User: The target is a lipoate--protein ligase from Desulfurococcus: MRFVKTVRGEKTVEIEVEVSDCRIKRVVFSGDFFAYPDDVVEKLEEALKDCGSDECVGEAFKEARKALLIGVEWDVLENEVRNALKTLCSSSPAED

The starting binder is a nanobody: EVQLVESGGGLVQAGGSLRLSCAASGFTEDLRYSGWYRQAPGKQRVVVASIFRSGGTDYPDSVKGRFTISRDNAKNTVYLQMNSLKPEDTAVYYCAKGRYMAMGSGHHWGQGTQVTVSS

Modelled complex:
């Protein structure tokens, strides 16, 4: 299952999330925002692989939040990833 | 080696049209973002069109409805169609391609192409 969303702030970012078996298989961030160090977004994308919970997503973003991000907020990106996981996995009435 | 080459600039009368091209070569990675930027004399470089990995596009109000970004993935080329040109559109136009706009290997710029719109 795939989720694609455009987030608009000072800059625009497109977020793609692929989920299988209620686990993140891939996240791709793209757009005209600025990030430093150069590899922080790629490291974040790799750390998000196989996340199946809000706790896992939060831990992946913990390291990324130490980096410089201009044009969009870390909180916004994290919330969108959490929403994508919930949306693509949610229809389980017994789950949190 | 990664190269971006802009072309299609030139001198045009107000109300006219130009089509810019940005041909990419030397890329070994899946590029997620392409954009057109412009820089007028004494001003900062600003975005005028964006196309994202999904094919979605975005434009500032100053050019919305007049400029259209498109891409041909088979030719690894991004275009900017500029219609109803105004003297204030005069600038050096740059293309950028990459994953996102970062220092270093995350994105690339061309050398720019001059667009001059006479009244």
């Amino acid at each position: 299952m795939r989720f694609v969303k455009t987030v608009r702030g000072e800059k625009t970012v497109e977020i793609e999330v692929e989920v299988s078996d209620c686990r993140i298989k891939r996240v791709v961030f793209s757009g005209d925002f600025f990030a430093y160090p150069d590899d922080v977004v790629e490291k974040l994308e790799e750390a998000l692989k196989d996340c199946g919970s809000d706790e896992c997503v939060g831990e992946a973003f913990k390291e990324a939040r130490k980096a410089l991000l201009i044009g969009v907020e870390w909180d916004v990106l994290e919330n969108e990833v959490r929403n994508a996981l919930k949306t693509l996995c949610s229809s389980s009435p017994a789950e949190d | 080696e990664v190269q971006l080459v802009e072309s299609g600039g030139g001198l045009v009368q107000a109300g006219g049209s130009l089509r810019l091209s940005c041909a990419a070569s030397g890329f070994t990675e899946d590029l997620r973002y392409s954009g057109w930027y412009r820089q007028a004399p004494g001003k900062q470089r600003v975005v005028v069109a964006s196309i994202f990995r999904s094919g979605g596009t975005d434009y500032p109000d100053s050019v919305k409805g007049r400029f259209t970004i498109s891409r041909d993935n088979a030719k690894n080329t991004v275009y900017l169609q500029m219609n109803s040109l105004k003297p204030e559109d005069t600038a050096v136009y740059y293309c950028a391609k990459g994953r996102y706009m970062a220092m270093g290997s995350g994105h690339h710029w061309g050398q720019g192409t001059q667009v001059t719109v006479s009244s």

How does it sit?

Reply: Numbering runs sequentially along each chain, not by an antibody scheme. In CDR1, Arg32 forms a salt bridge with target Glu45. In CDR2, Arg53, Ser54 and Asp58 engage target Glu16, Glu14 and Arg8, respectively. In CDR3, Tyr100, Met101 and Met103 cover the target stretch from Asp32 to Tyr36, with Tyr100 also reaching a helix. These structures, and every gain, loss or tie discussed, are computed rather than measured.

User: Does arginine in place of Met101, with leucine in place of Gly104, weaken or strengthen the binder's association?

Reply: It is predicted to weaken it. Met101 lies against target Asp32 and shares a backbone hydrogen bond with Phe33, while Gly104's backbone bonds to target Asp38. The mutant has no reliable pose, so the cause is unclear.

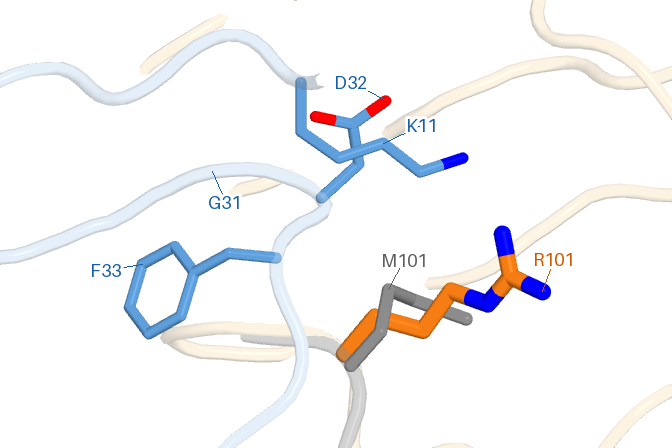
Arginine (orange) in place of Met101 (gray), with target Asp32 and Phe33 (blue). These views use one predicted model apiece and draw its polar contacts as dashes; the discussion ignores those that don't recur across predictions.

User: Does histidine in place of Arg32, with lysine in place of Ser54, help or hurt?

Reply: It hurts, by prediction. Arg32 pairs with target Glu45, and Ser54 hydrogen-bonds to target Glu14. The new contacts are uncertain, though a shorter, mostly neutral histidine would probably lose the salt bridge.

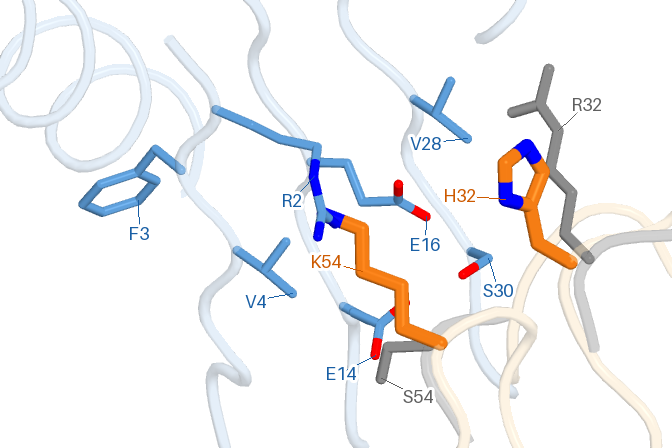
Histidine and lysine in place of Arg32 and Ser54, overlaid on the earlier pose with target Glu14, Glu16 and Val28.

User: Does glutamate in place of Tyr33, with tryptophan in place of Met103, outperform the baseline?

Reply: No, it is predicted to underperform badly. Tyr33 rests on target Gly31 and Asp32, and Met103 on target Phe34 and Tyr36. No dependable pose emerges; glutamate may repel Asp32, or tryptophan may crowd the rings.

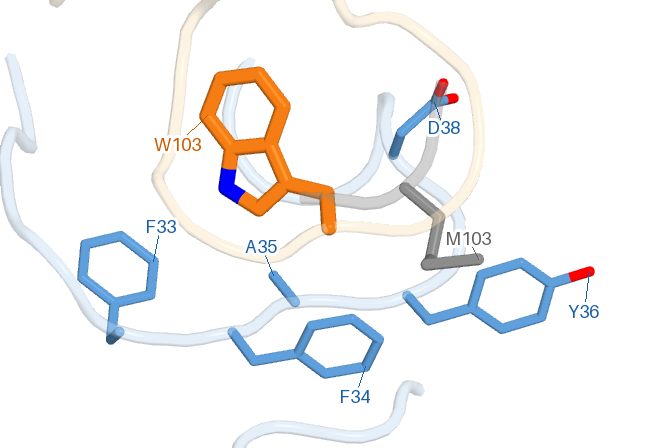
Tryptophan in place of Met103, with target Phe34 and Tyr36.

User: Does isoleucine in place of Ser54 weaken or strengthen association?

Reply: It weakens the modelled association. Serine bonds to target Glu14 through both backbone and hydroxyl. Isoleucine's placement is unresolved, but it lacks that hydroxyl, suggesting a small hydrogen-bond donor suits this spot.

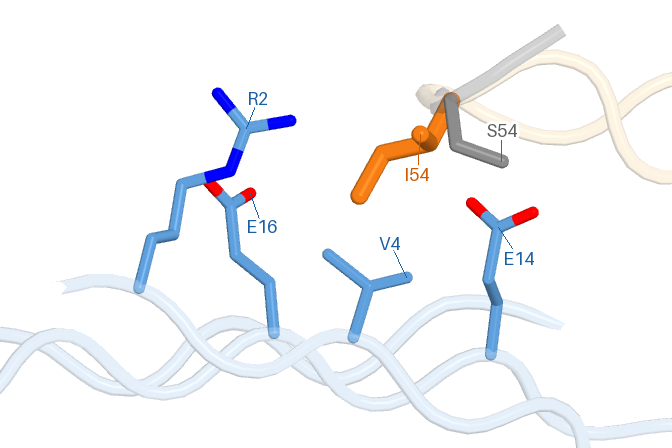
Isoleucine in place of Ser54, with target Glu14 and Glu16.

User: Do lysines in place of Ser54 and Met101 help or hurt?

Reply: They hurt predicted binding greatly. The original residues touch target Glu14 and Asp32, respectively, yet the lysines yield no trustworthy pose. Opposite charge alone is apparently not enough beside these acids.

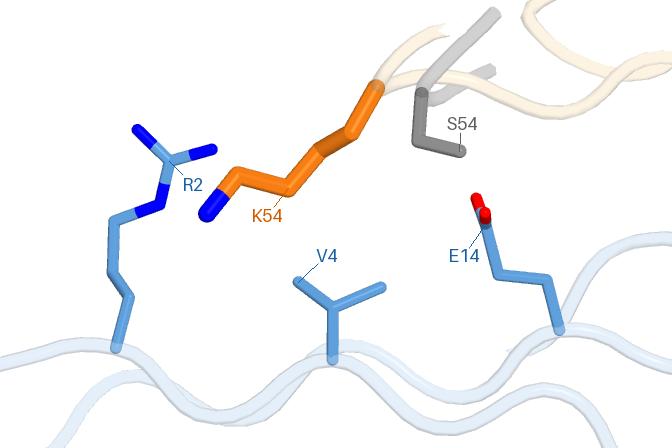
Lysine in place of Ser54, with target Arg2, Val4 and Glu14.

User: Does proline in place of Tyr33, with leucine in place of Arg53, outperform the baseline?

Reply: No, it is expected to underperform. Its arrangement is uncertain, but proline removes the aromatic ring covering target Gly31 and Asp32, and leucine cannot reproduce the salt bridge to target Glu16.

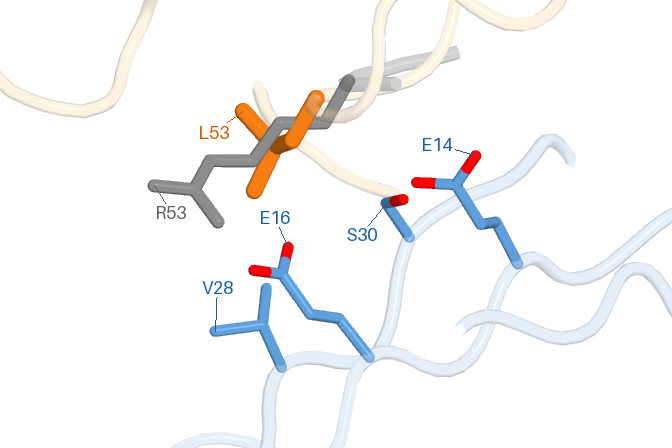
Leucine in place of Arg53, with target Glu16 and Ser30.

User: Does histidine in place of Tyr33, with isoleucine in place of Ser54, weaken or strengthen association?

Reply: It weakens it in the prediction. Isoleucine, lacking the hydroxyl for target Glu14, is already unfavorable alone. Without a settled pose, histidine's effect beside target Asp32 is unknown.

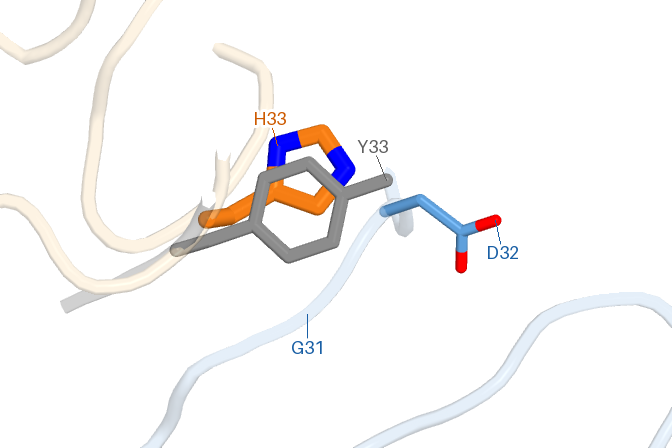
Histidine in place of Tyr33, with target Gly31 and Asp32.

User: Does serine in place of Arg53, with tryptophan in place of Ala102, help or hurt?

Reply: It helps predicted binding, and this mutant becomes the baseline. Position 53 trades its salt bridge with target Glu16 for a backbone hydrogen bond to target Ser30. Trp102, like the alanine, only grazes the target. Binder Tyr37 gains a bond to target Asp32, while Asp58 loses one to target Thr12. Neither substitution can be credited separately.

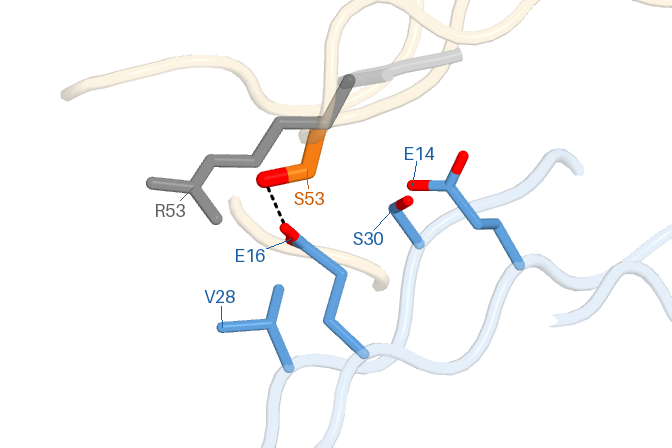
Serine in place of Arg53, with target Glu16 and Ser30.

User: Does serine in place of Gly56 outperform this baseline?

Reply: No, it is computed to underperform. Both residues merely brush target Glu14, but binder Tyr37 loses its bond to target Asp32, so the cost may be indirect.

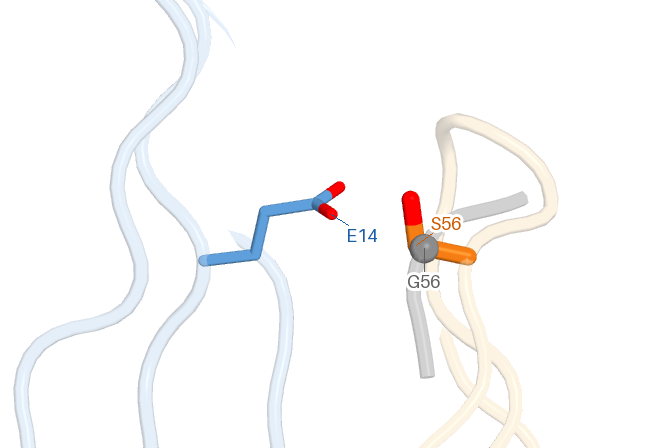
Serine in place of Gly56, with target Glu14.

User: Does tyrosine in place of Gly104, with leucine in place of His107, weaken or strengthen association?

Reply: It sharply weakens the predicted association. Gly104 only skims target Phe34 and Ala35, His107 has no steady partner, and the mutant cannot be placed reliably. The contacts do not explain the drop.

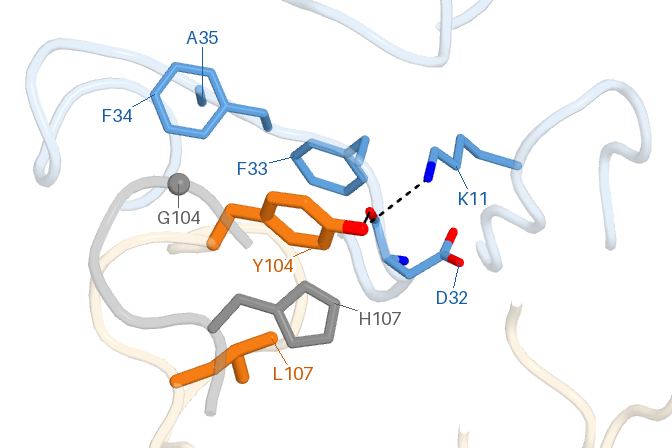
Tyrosine and leucine in place of Gly104 and His107, with target Asp32, Phe34 and Ala35.

User: Does glutamate in place of Ser54, with isoleucine in place of Met101, help or hurt?

Reply: It is predicted to hurt severely. Ser54 now sits against target Glu16 as well as Glu14, where another acid would plausibly be repelled. Met101 lightly touches target Gly31 and Phe33. The replacements' contacts are unresolved.

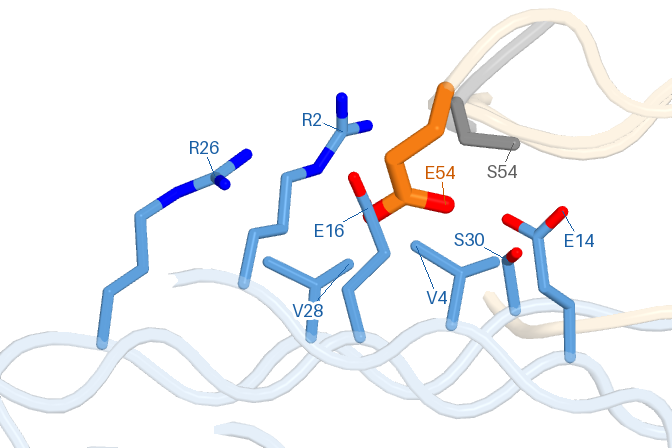
Glutamate in place of Ser54, overlaid on the earlier pose with target Glu14 and Glu16.

User: Does arginine in place of Tyr100, with lysine in place of Gly104, outperform the baseline?

Reply: No, they are predicted to perform alike, so the baseline stays. Tyrosine's hydrogen bond to target Glu42 becomes a salt bridge, perhaps an even exchange. Lys104 finds no stable contact, where glycine had little to lose.

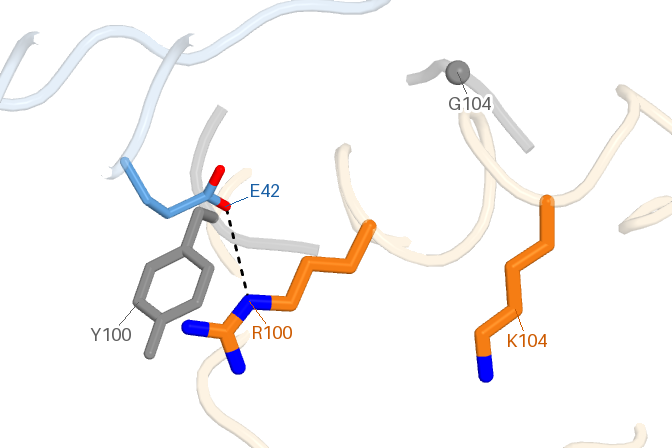
Arginine and lysine in place of Tyr100 and Gly104, with target Glu42 and the old binder overlaid on the new pose.

User: Do serines in place of Gly56 and Trp102 weaken or strengthen association?

Reply: They strengthen the modelled association, and both enter the baseline. Where tryptophan grazed target Phe33, Ser102 hydrogen-bonds to the target's Asp38 and Ala35 backbone. Ser56 makes only glancing contact and was unfavorable alone, so Ser102 probably drives the gain. Elsewhere, binder Arg32 switches from target Glu45 to Glu16, nearing the like-charged Arg26. Binder Asp58 regains target Thr12, while Ser53 and Ser54 lose their backbone bonds to the target.

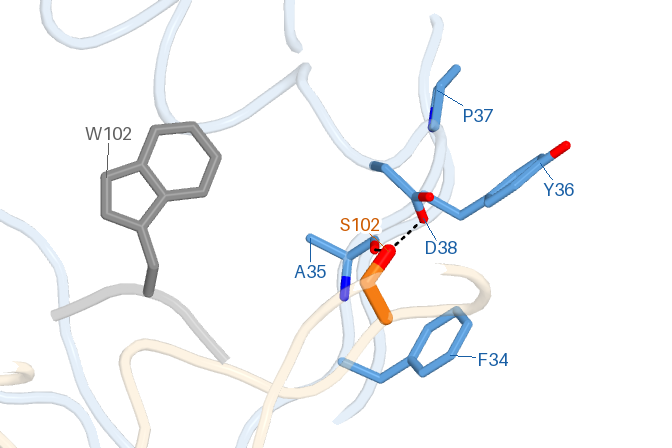
Serine in place of Trp102, with target Ala35 and Asp38 and the old binder overlaid on the new pose.

User: Does histidine in place of Ser54, with valine in place of Arg99, help or hurt?

Reply: It hurts heavily in the prediction. Arg99 now pairs with target Glu45 and bonds to the target backbone at Phe29 and Gly31. No clear pose results, but valine cannot make that salt bridge, and histidine may fit poorly at target Glu14.

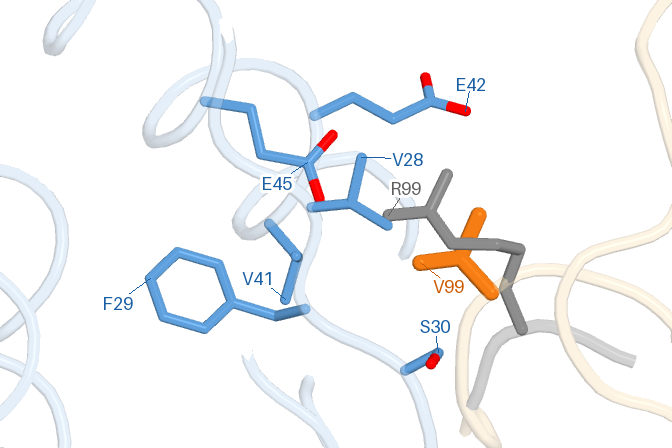
Valine in place of Arg99, with target Phe29 and Glu45.

User: Does lysine in place of Arg32, with aspartate in place of Ser54, outperform the baseline?

Reply: No, its predicted binding is far poorer. Arg32 pairs with target Glu16 and lies across Val28 and Ser30. The new geometry is uncertain: lysine keeps the charge but lacks arginine's flat end, and aspartate may repel serine's partner, target Glu14.

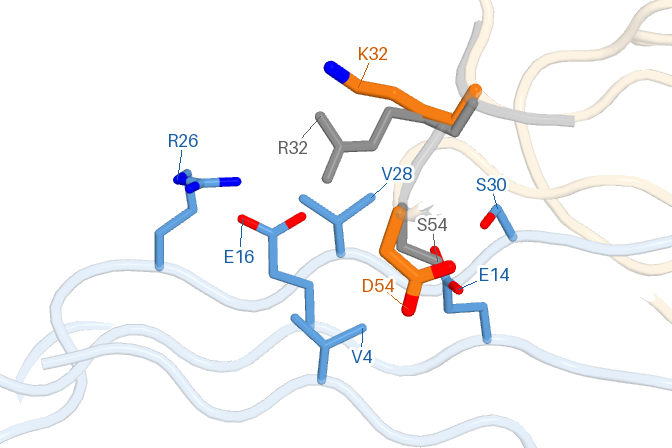
Lysine and aspartate in place of Arg32 and Ser54, overlaid on the earlier pose with target Glu14, Glu16 and Arg26.

User: Does histidine in place of Ser56, with valine in place of Tyr100, weaken or strengthen association?

Reply: It greatly weakens the computed association. Valine still touches target Phe33 and Val41 but loses tyrosine's contact with Ala35 and its hydrogen bonds to Glu42 and the Asp38 backbone. Binder Arg32 and Arg99 also lose contacts. Position 56 stays peripheral, so valine is the likelier cause, though it is not isolated.

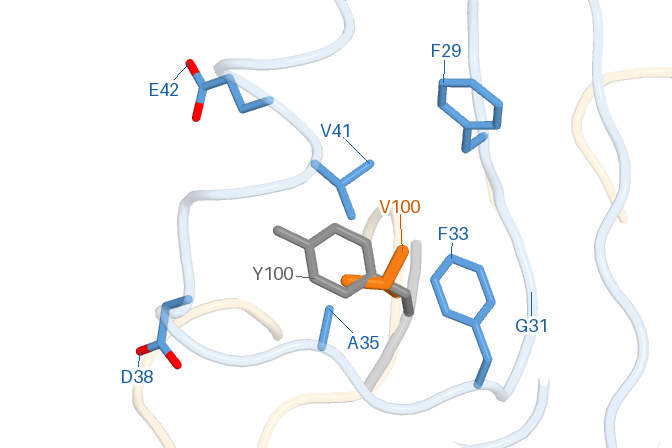
Valine in place of Tyr100, with target Phe33, Val41 and Glu42.

User: Does asparagine in place of Gly104 help or hurt?

Reply: It is predicted to help, and is carried forward. Glycine scarcely reaches target Asp38, whereas asparagine nestles against it and bonds through both backbone and side chain. This apparently outweighs binder Met101's lost packing against target Phe33.

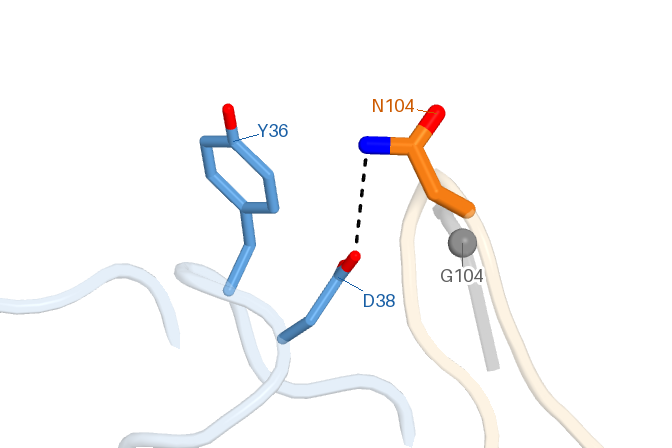
Asparagine in place of Gly104, with target Tyr36 and Asp38.

User: Which design is best overall?

Reply: The one carrying Ser53, Ser56, Ser102 and Asn104: EVQLVESGGGLVQAGGSLRLSCAASGFTEDLRYSGWYRQAPGKQRVVVASIFSSGSTDYPDSVKGRFTISRDNAKNTVYLQMNSLKPEDTAVYYCAKGRYMSMNSGHHWGQGTQVTVSS

It is predicted to bind far better than the start, with moderate confidence in its interface.

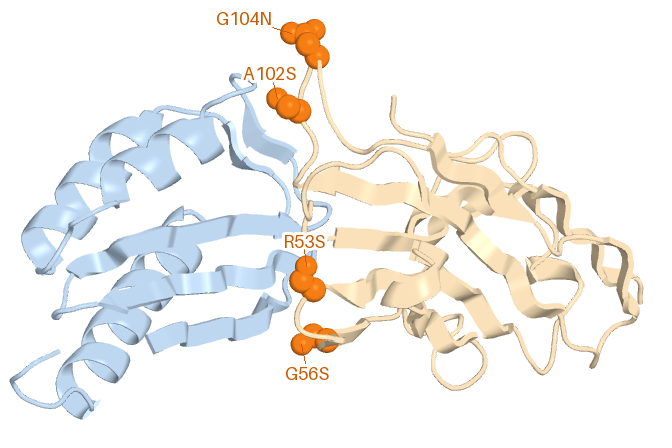
The final complex, with the target pale blue, the binder pale orange and the changed side chains as orange spheres.

User: What does this target want from a binder?

Reply: The predictions favor compact, neutral hydrogen-bond donors beside the target's acids: Ser54 at target Glu14, and Ser102 and Asn104 at target Asp38. They also favor keeping Arg32 and Arg99 opposite target Glu16 and Glu45, and Tyr100 for its combined packing and hydrogen bonding, although a mutant with arginine there ties an earlier baseline. Binder Tyr33, Phe52, Met101 and Met103 supply aromatic or nonpolar packing, and Asp58 pairs with target Arg8, though Phe52 and Asp58 are never varied.

They disfavor larger or charged residues at binder position 54, and mutants with valine at 99 or 100, an acid at 33, or leucine or tyrosine at 104. Most of these warnings come from paired substitutions, so the blame on any one residue is tentative.